Engineer: The target is a ferritin/DPS domain-containing protein from unclassified Dehalococcoidia, possibly just one domain of it, and the binder is a 71-residue minibinder.

Target: MEIETITDDAKIAISGILNRSLLVEYDFILNYPRIIDRLVNYDDIHDEQLIGDLDRLGKESMKHFNDSLKLIEKLGGEPKWKLGAIERLEDAEKLLTLQLEKEHKVLSLYKEASLVATKNKKVVKTEDFFGKLIIMVKGLPVDVINVDDIITMLDRVIIDEGRHIRLVKDSLATLNMLMNKRTE

Starting binder: SRREARELLQALLDVAARFFMRRQERTRARRDGDDGLTRAERRAISAAEEDRMFPIVNSLRERYLEYVDQE

The two are predicted to dock like this:
Amino acid sequence: MEIETITDDAKIAISGILNRSLLVEYDFILNYPRIIDRLVNYDDIHDEQLIGDLDRLGKESMKHFNDSLKLIEKLGGEPKWKLGAIERLEDAEKLLTLQLEKEHKVLSLYKEASLVATKNKKVVKTEDFFGKLIIMVKGLPVDVINVDDIITMLDRVIIDEGRHIRLVKDSLATLNMLMNKRTE
Amino acid sequence: SRREARELLQALLDVAARFFMRRQERTRARRDGDDGLTRAERRAISAAEEDRMFPIVNSLRERYLEYVDQE
């Protein structure tokens, strides 16, 4: 029996890429609520669709953070990202524009991770699998993860991040329209 | 250790979740009508909430960086 997994070097590479995505996803978790706060409490903007869309972006970012963390752990990696400085910008439009740039960045990271997995497949034969089981019984577990599970998780997040980019663009357009009405 | 790193990441998520919940509460109160606050007062409340959140996030970040730098 044969199981298709990824190479050990690919596990390290994907974990490194996902640690960078953790940084970006945490930034999203903090900043989408801050953008809503700026809209409601600074700019007096109460458009229900705009606020609802930004709220969903923040919630989905929490899910993506947890998914990336779980995959890092399944690959035998450790969450070792450095948290950067948090922006203190008070302008909702500027914050949302920055989010658009970061949504593109994180999509690129997930695509890069998916490509690493796709190009670094490795077959584990039944003999090798039983050897790893013996190691687990002796308290030295060796996890074998199916490459399809890795790619399925990453593809789901990639689809989500593509939609996030469209949603942020649409949110910026709505915000610009609302701000222009105020100057009339 | 991995356990310590995971606990620190969970603490960072918990801070973000609490800020998210408080933001939802303020947004709902504002949408439901007059909250009795001027624009300046709303800005001051928002700034105070961020001033409480950022030191907590930065403290957790500094502890995490100490863990990373020991490796």
């Amino acid at each position: 029996m044969e199981i298709e997994t990824i190479t050990d070097d690919a596990k390290i590479a994907i974990s490194g890429i996902l640690n960078r995505s953790l940084l970006v996803e945490y930034d999203f978790i903090l900043n989408y609520p801050r953008i809503i706060d700026r809209l409601v409490n600074y700019d007096d903007i109460h458009d229900e669709q705009l606020i609802g869309d930004l709220d969903r972006l923040g919630k989905e970012s929490m899910k993506h953070f947890n998914d990336s963390l779980k995959l890092i752990e399944k690959l035998g990696g450790e969450p070792k990202w450095k948290l950067g400085a948090i922006e203190r910008l008070e302008d909702a439009e500027k914050l949302l524009t920055l989010q658009l740039e970061k949504e593109h960045k994180v999509l690129s990271l997930y695509k890069e991770a998916s490509l690493v997995a796709t190009k670094n497949k490795k077959v584990v034969k039944t003999e090798d699998f039983f050897g790893k089981l013996i190691i687990m019984v002796k308290g030295l577990p060796v996890d074998v993860i199916n490459v399809d599970d890795i790619i399925t998780m990453l593809d789901r997040v990639i689809i989500d991040e593509g939609r996030h980019i469209r949603l942020v663009k649409d949110s910026l357009a709505t915000l610009n329209m609302l701000m222009n009405k105020r100057t009339e | 250790s991995r356990r310590e790193a995971r606990e620190l990441l969970q603490a960072l998520l918990d801070v973000a979740a609490r800020f998210f919940m408080r933001r939802q509460e303020r947004t709902r109160a504002r949408r439901d009508g007059d909250d009795g606050l001027t624009r300046a007062e709303r800005r001051a409340i928002s700034a105070a909430e961020e001033d409480r959140m950022f030191p907590i996030v930065n403290s957790l970040r500094e502890r995490y960086l100490e863990y990373v730098d020991q490796e």

Where do they meet?

Analyst: Two binder helices lie across the target's helices and neighbouring loops, including its stretch from E78 to L89. All structures and binding effects here are predictions, not measurements. Each step changes the template, meaning the best design so far.

Engineer: What happens with S46D, in binder helix 2? The serine hydrogen-bonds to target D37.

Analyst: It ranks lower, and the template stays. The variant cannot be placed reliably on the target, but repulsion between the new carboxylate and D37 is a plausible cause.

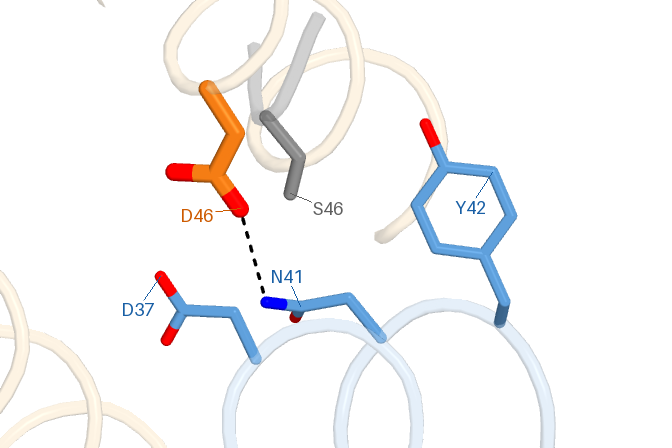
S46D beside target D37, N41 and Y42, with the old side chain gray, the new one orange and target residues blue. Dashes in these pictures mark polar contacts in a single prediction; some don't hold up in repeat predictions, and the text doesn't count them.

Engineer: And F54L, in helix 2, where phenylalanine rests against target R34, I86 and R88?

Analyst: This is superior by the score and becomes the template. Leucine touches target I86, E87 and R88, while binder N58 gains a hydrogen bond to the I86 backbone. A smaller hydrophobic side chain may let the helix settle against this loop.

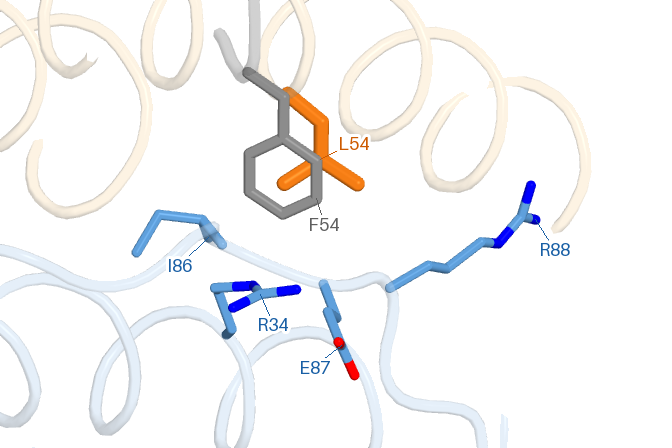
F54L with target R34, I86, E87 and R88.

Engineer: In helix 2, R43 lies against target Y42 and hydrogen-bonds to its backbone. What does R43H do?

Analyst: The ranking is essentially unchanged, so arginine stays. Histidine still touches Y42 without the hydrogen bond, suggesting that this bond adds little.

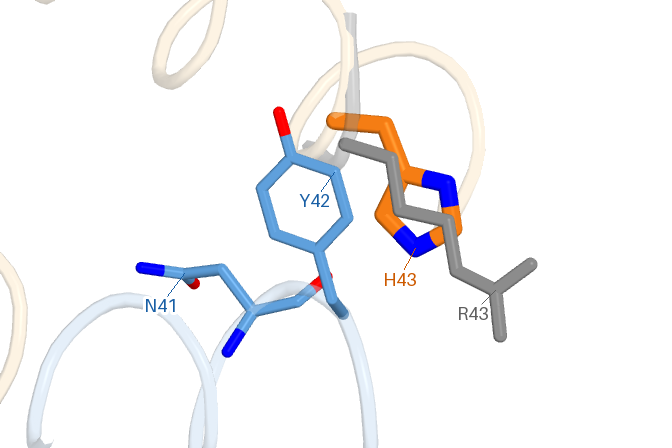
R43H near target N41 and Y42.

Engineer: What about L12Q, in helix 1? Leucine presses on target Y26, and its backbone hydrogen-bonds to that residue.

Analyst: It is inferior by the score. Glutamine touches and hydrogen-bonds to Y26, but binder A16 loses its contact there. The aromatic ring probably prefers a nonpolar neighbour to an amide.

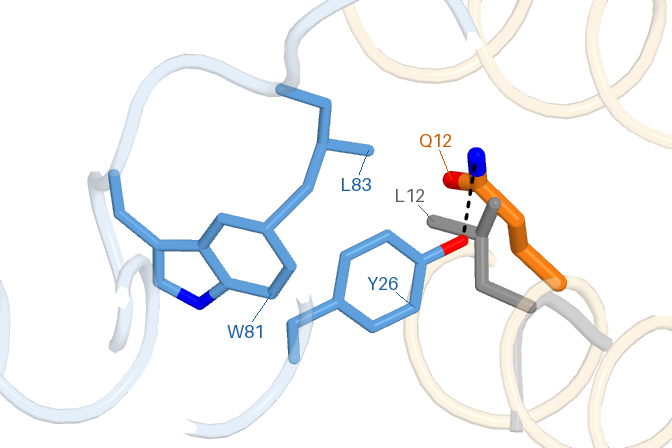
L12Q among target Y26, W81 and L83.

Engineer: R61, in helix 2, runs along target L83, G84 and A85, hydrogen-bonding to the backbone of the first two. How does R61L fare?

Analyst: It ranks lower than the template. Leucine finds hydrophobic partners in target Y26, L83 and I86, but these apparently cannot replace arginine's bonds to the loop backbone.

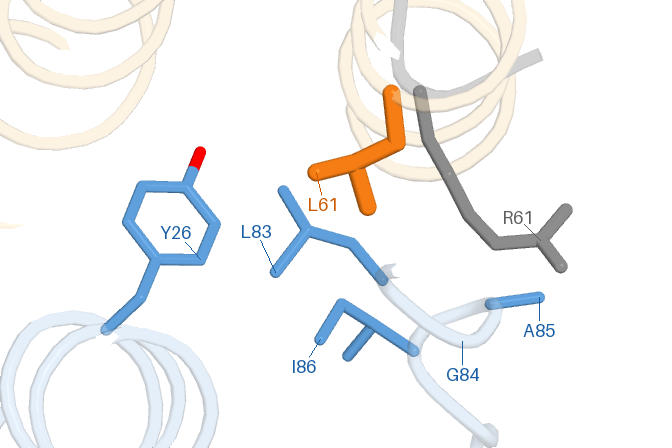
R61L with target Y26, L83, G84, A85 and I86.

Engineer: A17, in helix 1, has no consistent contact with the target. What comes of A17I?

Analyst: The change ranks higher and joins F54L in the template. Isoleucine reaches target M62, likely covering hydrophobic surface that alanine is too short to meet. Binder Y64 also gains a hydrogen bond to the backbone of target W81.

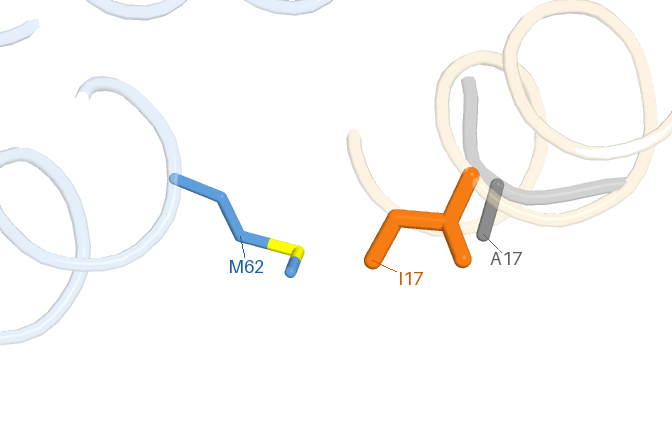
A17I beside target M62.

Engineer: And V57H, in helix 2, where valine leans on target I86?

Analyst: That step ranks lower. Histidine keeps I86 and adds packing and a hydrogen bond with target Y26. However, binder L12 stops packing against Y26, and binder N58 against I86, so the larger ring may crowd its neighbours.

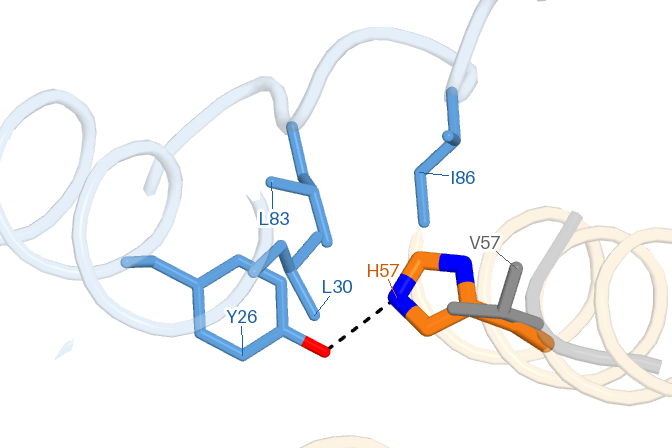
V57H among target Y26, L30, L83 and I86.

Engineer: In helix 1, L12 now touches target Y26 and L83. What does L12A do?

Analyst: Alanine is far inferior by the score. Its backbone still bonds to Y26, but the packing disappears, and binder R61 and Y64 each lose a bond to the target loop. Together with L12Q, this suggests that the position needs both bulk and nonpolar character.

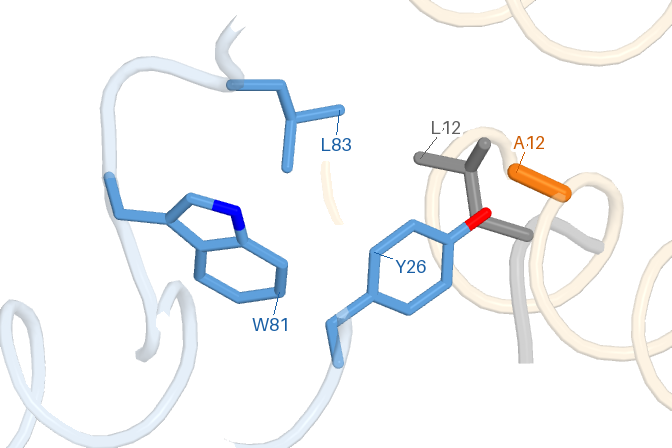
L12A with target Y26, W81 and L83.

Engineer: How about N58D, in helix 2? Asparagine touches target I86 and hydrogen-bonds to its backbone.

Analyst: The design ranks lower. Aspartate holds no lasting target contact. It lacks asparagine's amide hydrogens, so the likely loss is a donor for the backbone carbonyl.

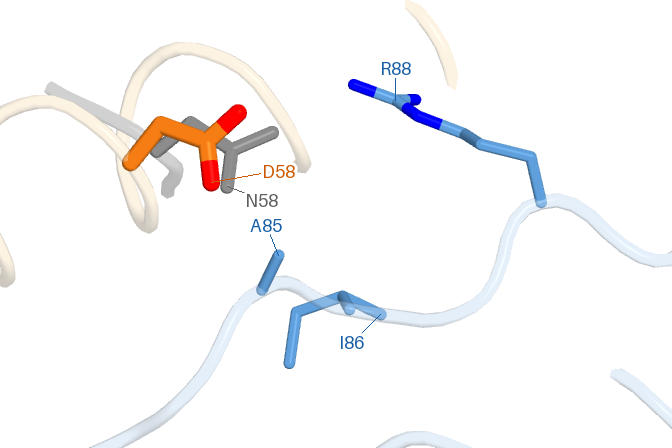
N58D near target A85, I86 and R88.

Engineer: R39, in helix 2, forms a salt bridge with target D44. What follows from R39E?

Analyst: It is superior by the score and is carried forward with F54L and A17I. Glutamate sits near the similarly charged D44, while binder R43 gains contact with target N41 and binder S46 stops packing there. These contacts do not explain the improvement.

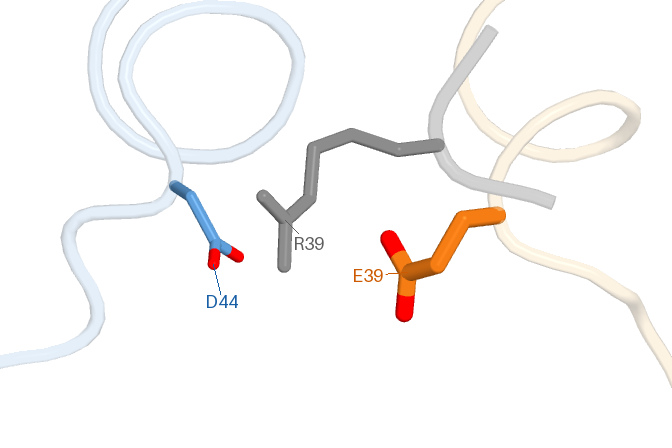
R39E beside target D44.

Engineer: On this template, V57 in helix 2 only grazes target Y26, L83 and I86. How does V57H fare here?

Analyst: It ranks far lower. Histidine hydrogen-bonds to target Y26 and touches Y26, L30 and I86. Meanwhile binder F19 loses target P33, and binder F20 loses target D55 and M62. Again, fitting the ring seems to cost packing elsewhere.

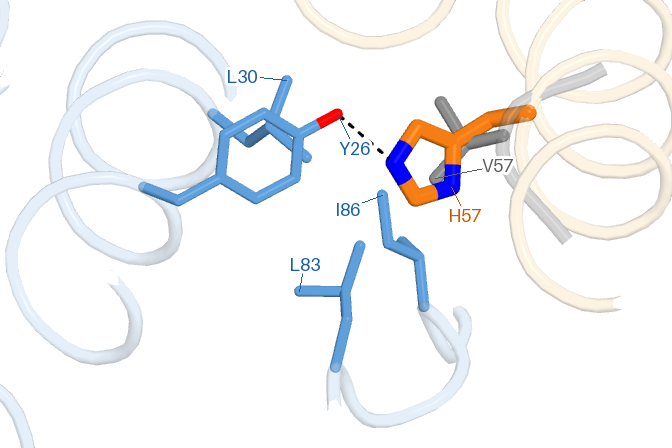
V57H with target Y26, L30, L83 and I86.

Engineer: And D51E, in helix 2, where aspartate makes a salt bridge with target R88?

Analyst: The result is far inferior by the score, and no dependable bound arrangement emerges. Since the charge is the same, the extra length may be the problem, though there are no contacts to confirm it.

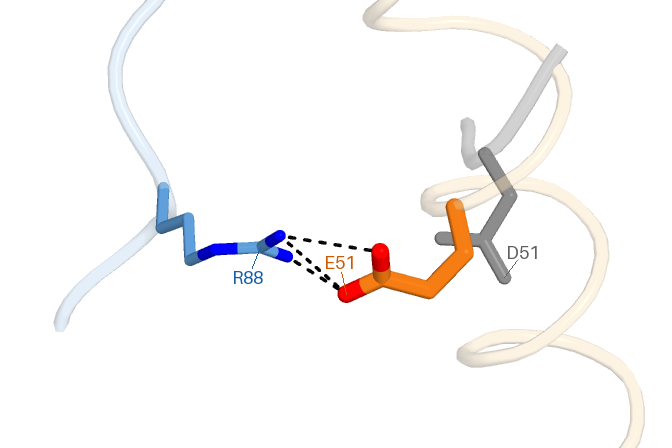
D51E beside target R88.

Engineer: S46, in helix 2, now hydrogen-bonds to target N41. What does S46D do in this setting?

Analyst: This time it ranks far lower, again without a reliable placement. Both results fit the idea that aspartate is unwelcome so near target D37.

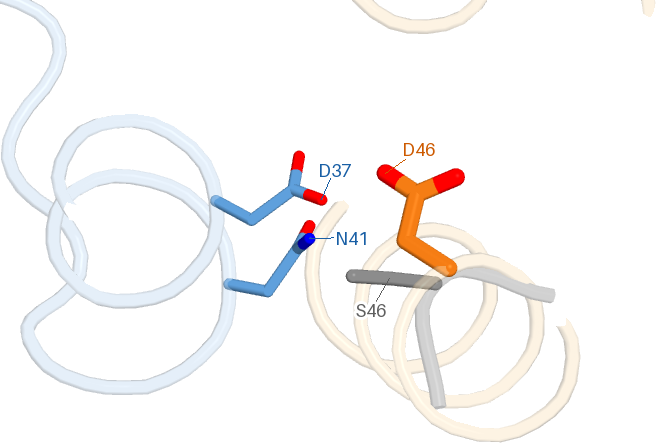
S46D laid onto the earlier design's pose, with target D37 and N41.

Engineer: What about L60I? That helix 2 leucine makes no persistent target contact.

Analyst: Isoleucine ranks lower. It makes no such contact either, and the shifts elsewhere give no clear explanation. Its branching near the backbone may suit the helix less well.

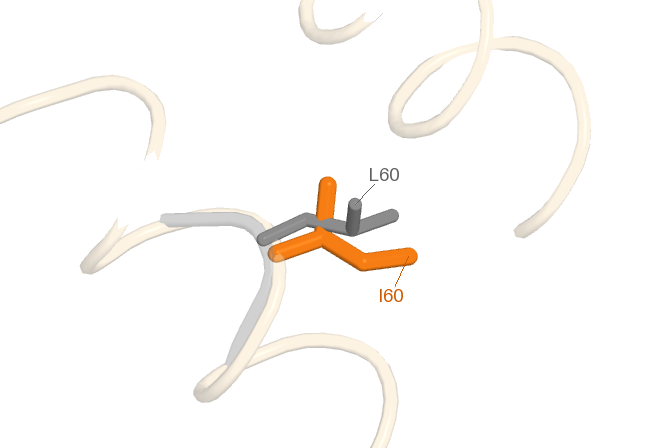
L60I, with no target residue close enough to be drawn.

Engineer: Y64, in helix 2, rests on target W81 and hydrogen-bonds to the backbone of target P79 and W81. What happens with Y64Q?

Analyst: By the score, it is far inferior. Glutamine keeps the W81 backbone bond but loses the P79 bond and the packing. Tyrosine probably suits this loop because it combines a broad ring with a hydrogen-bonding group.

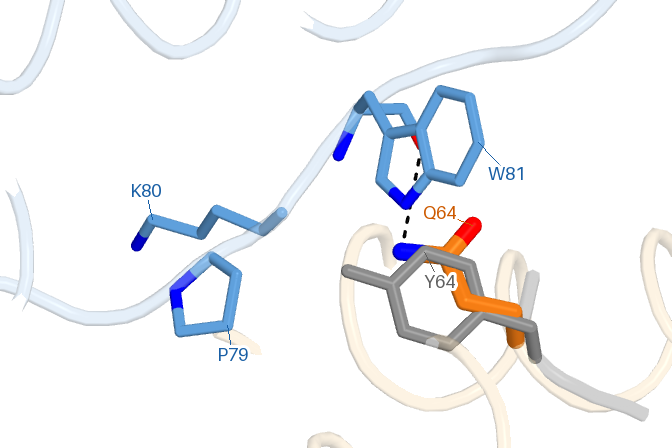
Y64Q with target P79, K80 and W81.

Engineer: Which design is best overall?

Analyst: The template carrying F54L, A17I and R39E ranks far higher than the start, and its interface is predicted with confidence.

Final binder: SRREARELLQALLDVAIRFFMRRQERTRARRDGDDGLTEAERRAISAAEEDRMLPIVNSLRERYLEYVDQE

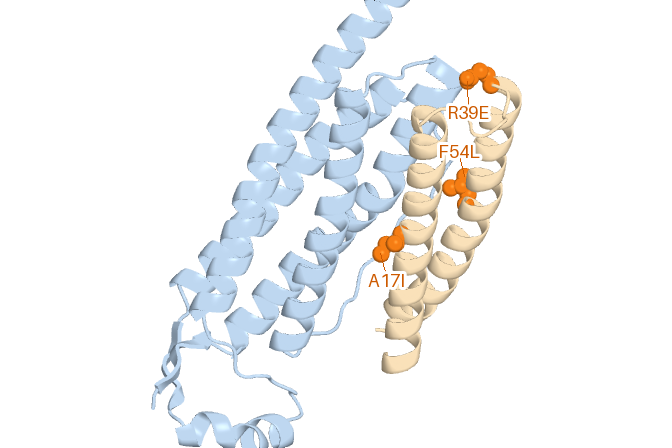
The final complex, with the target pale blue, the binder pale orange and side chains that differ from the start as orange spheres.

Engineer: So what does this target want from a binder?

Analyst: The predictions favor well-sized hydrophobic side chains: binder L12 against target Y26, binder I17 against target M62, and binder L54 against target I86. Along the target's loop, they favor backbone hydrogen bonds from binder N58, R61 and Y64, with the tyrosine ring on target W81. They also prefer the short binder D51 opposite target R88, and neutral serine at binder position 46. Glutamate is preferred to arginine at binder position 39, for unclear reasons. Binder F19 and F20 cover the target helices in the model, but no step tests them.

On the binder, the predictions argue against aspartate at 46 or 58, a small or polar residue at 12, glutamate at 51, histidine at 57, isoleucine at 60, leucine at 61 and glutamine at 64. They generally favor adding packing where there is room, while keeping the hydrogen bonds to the target's loop backbone.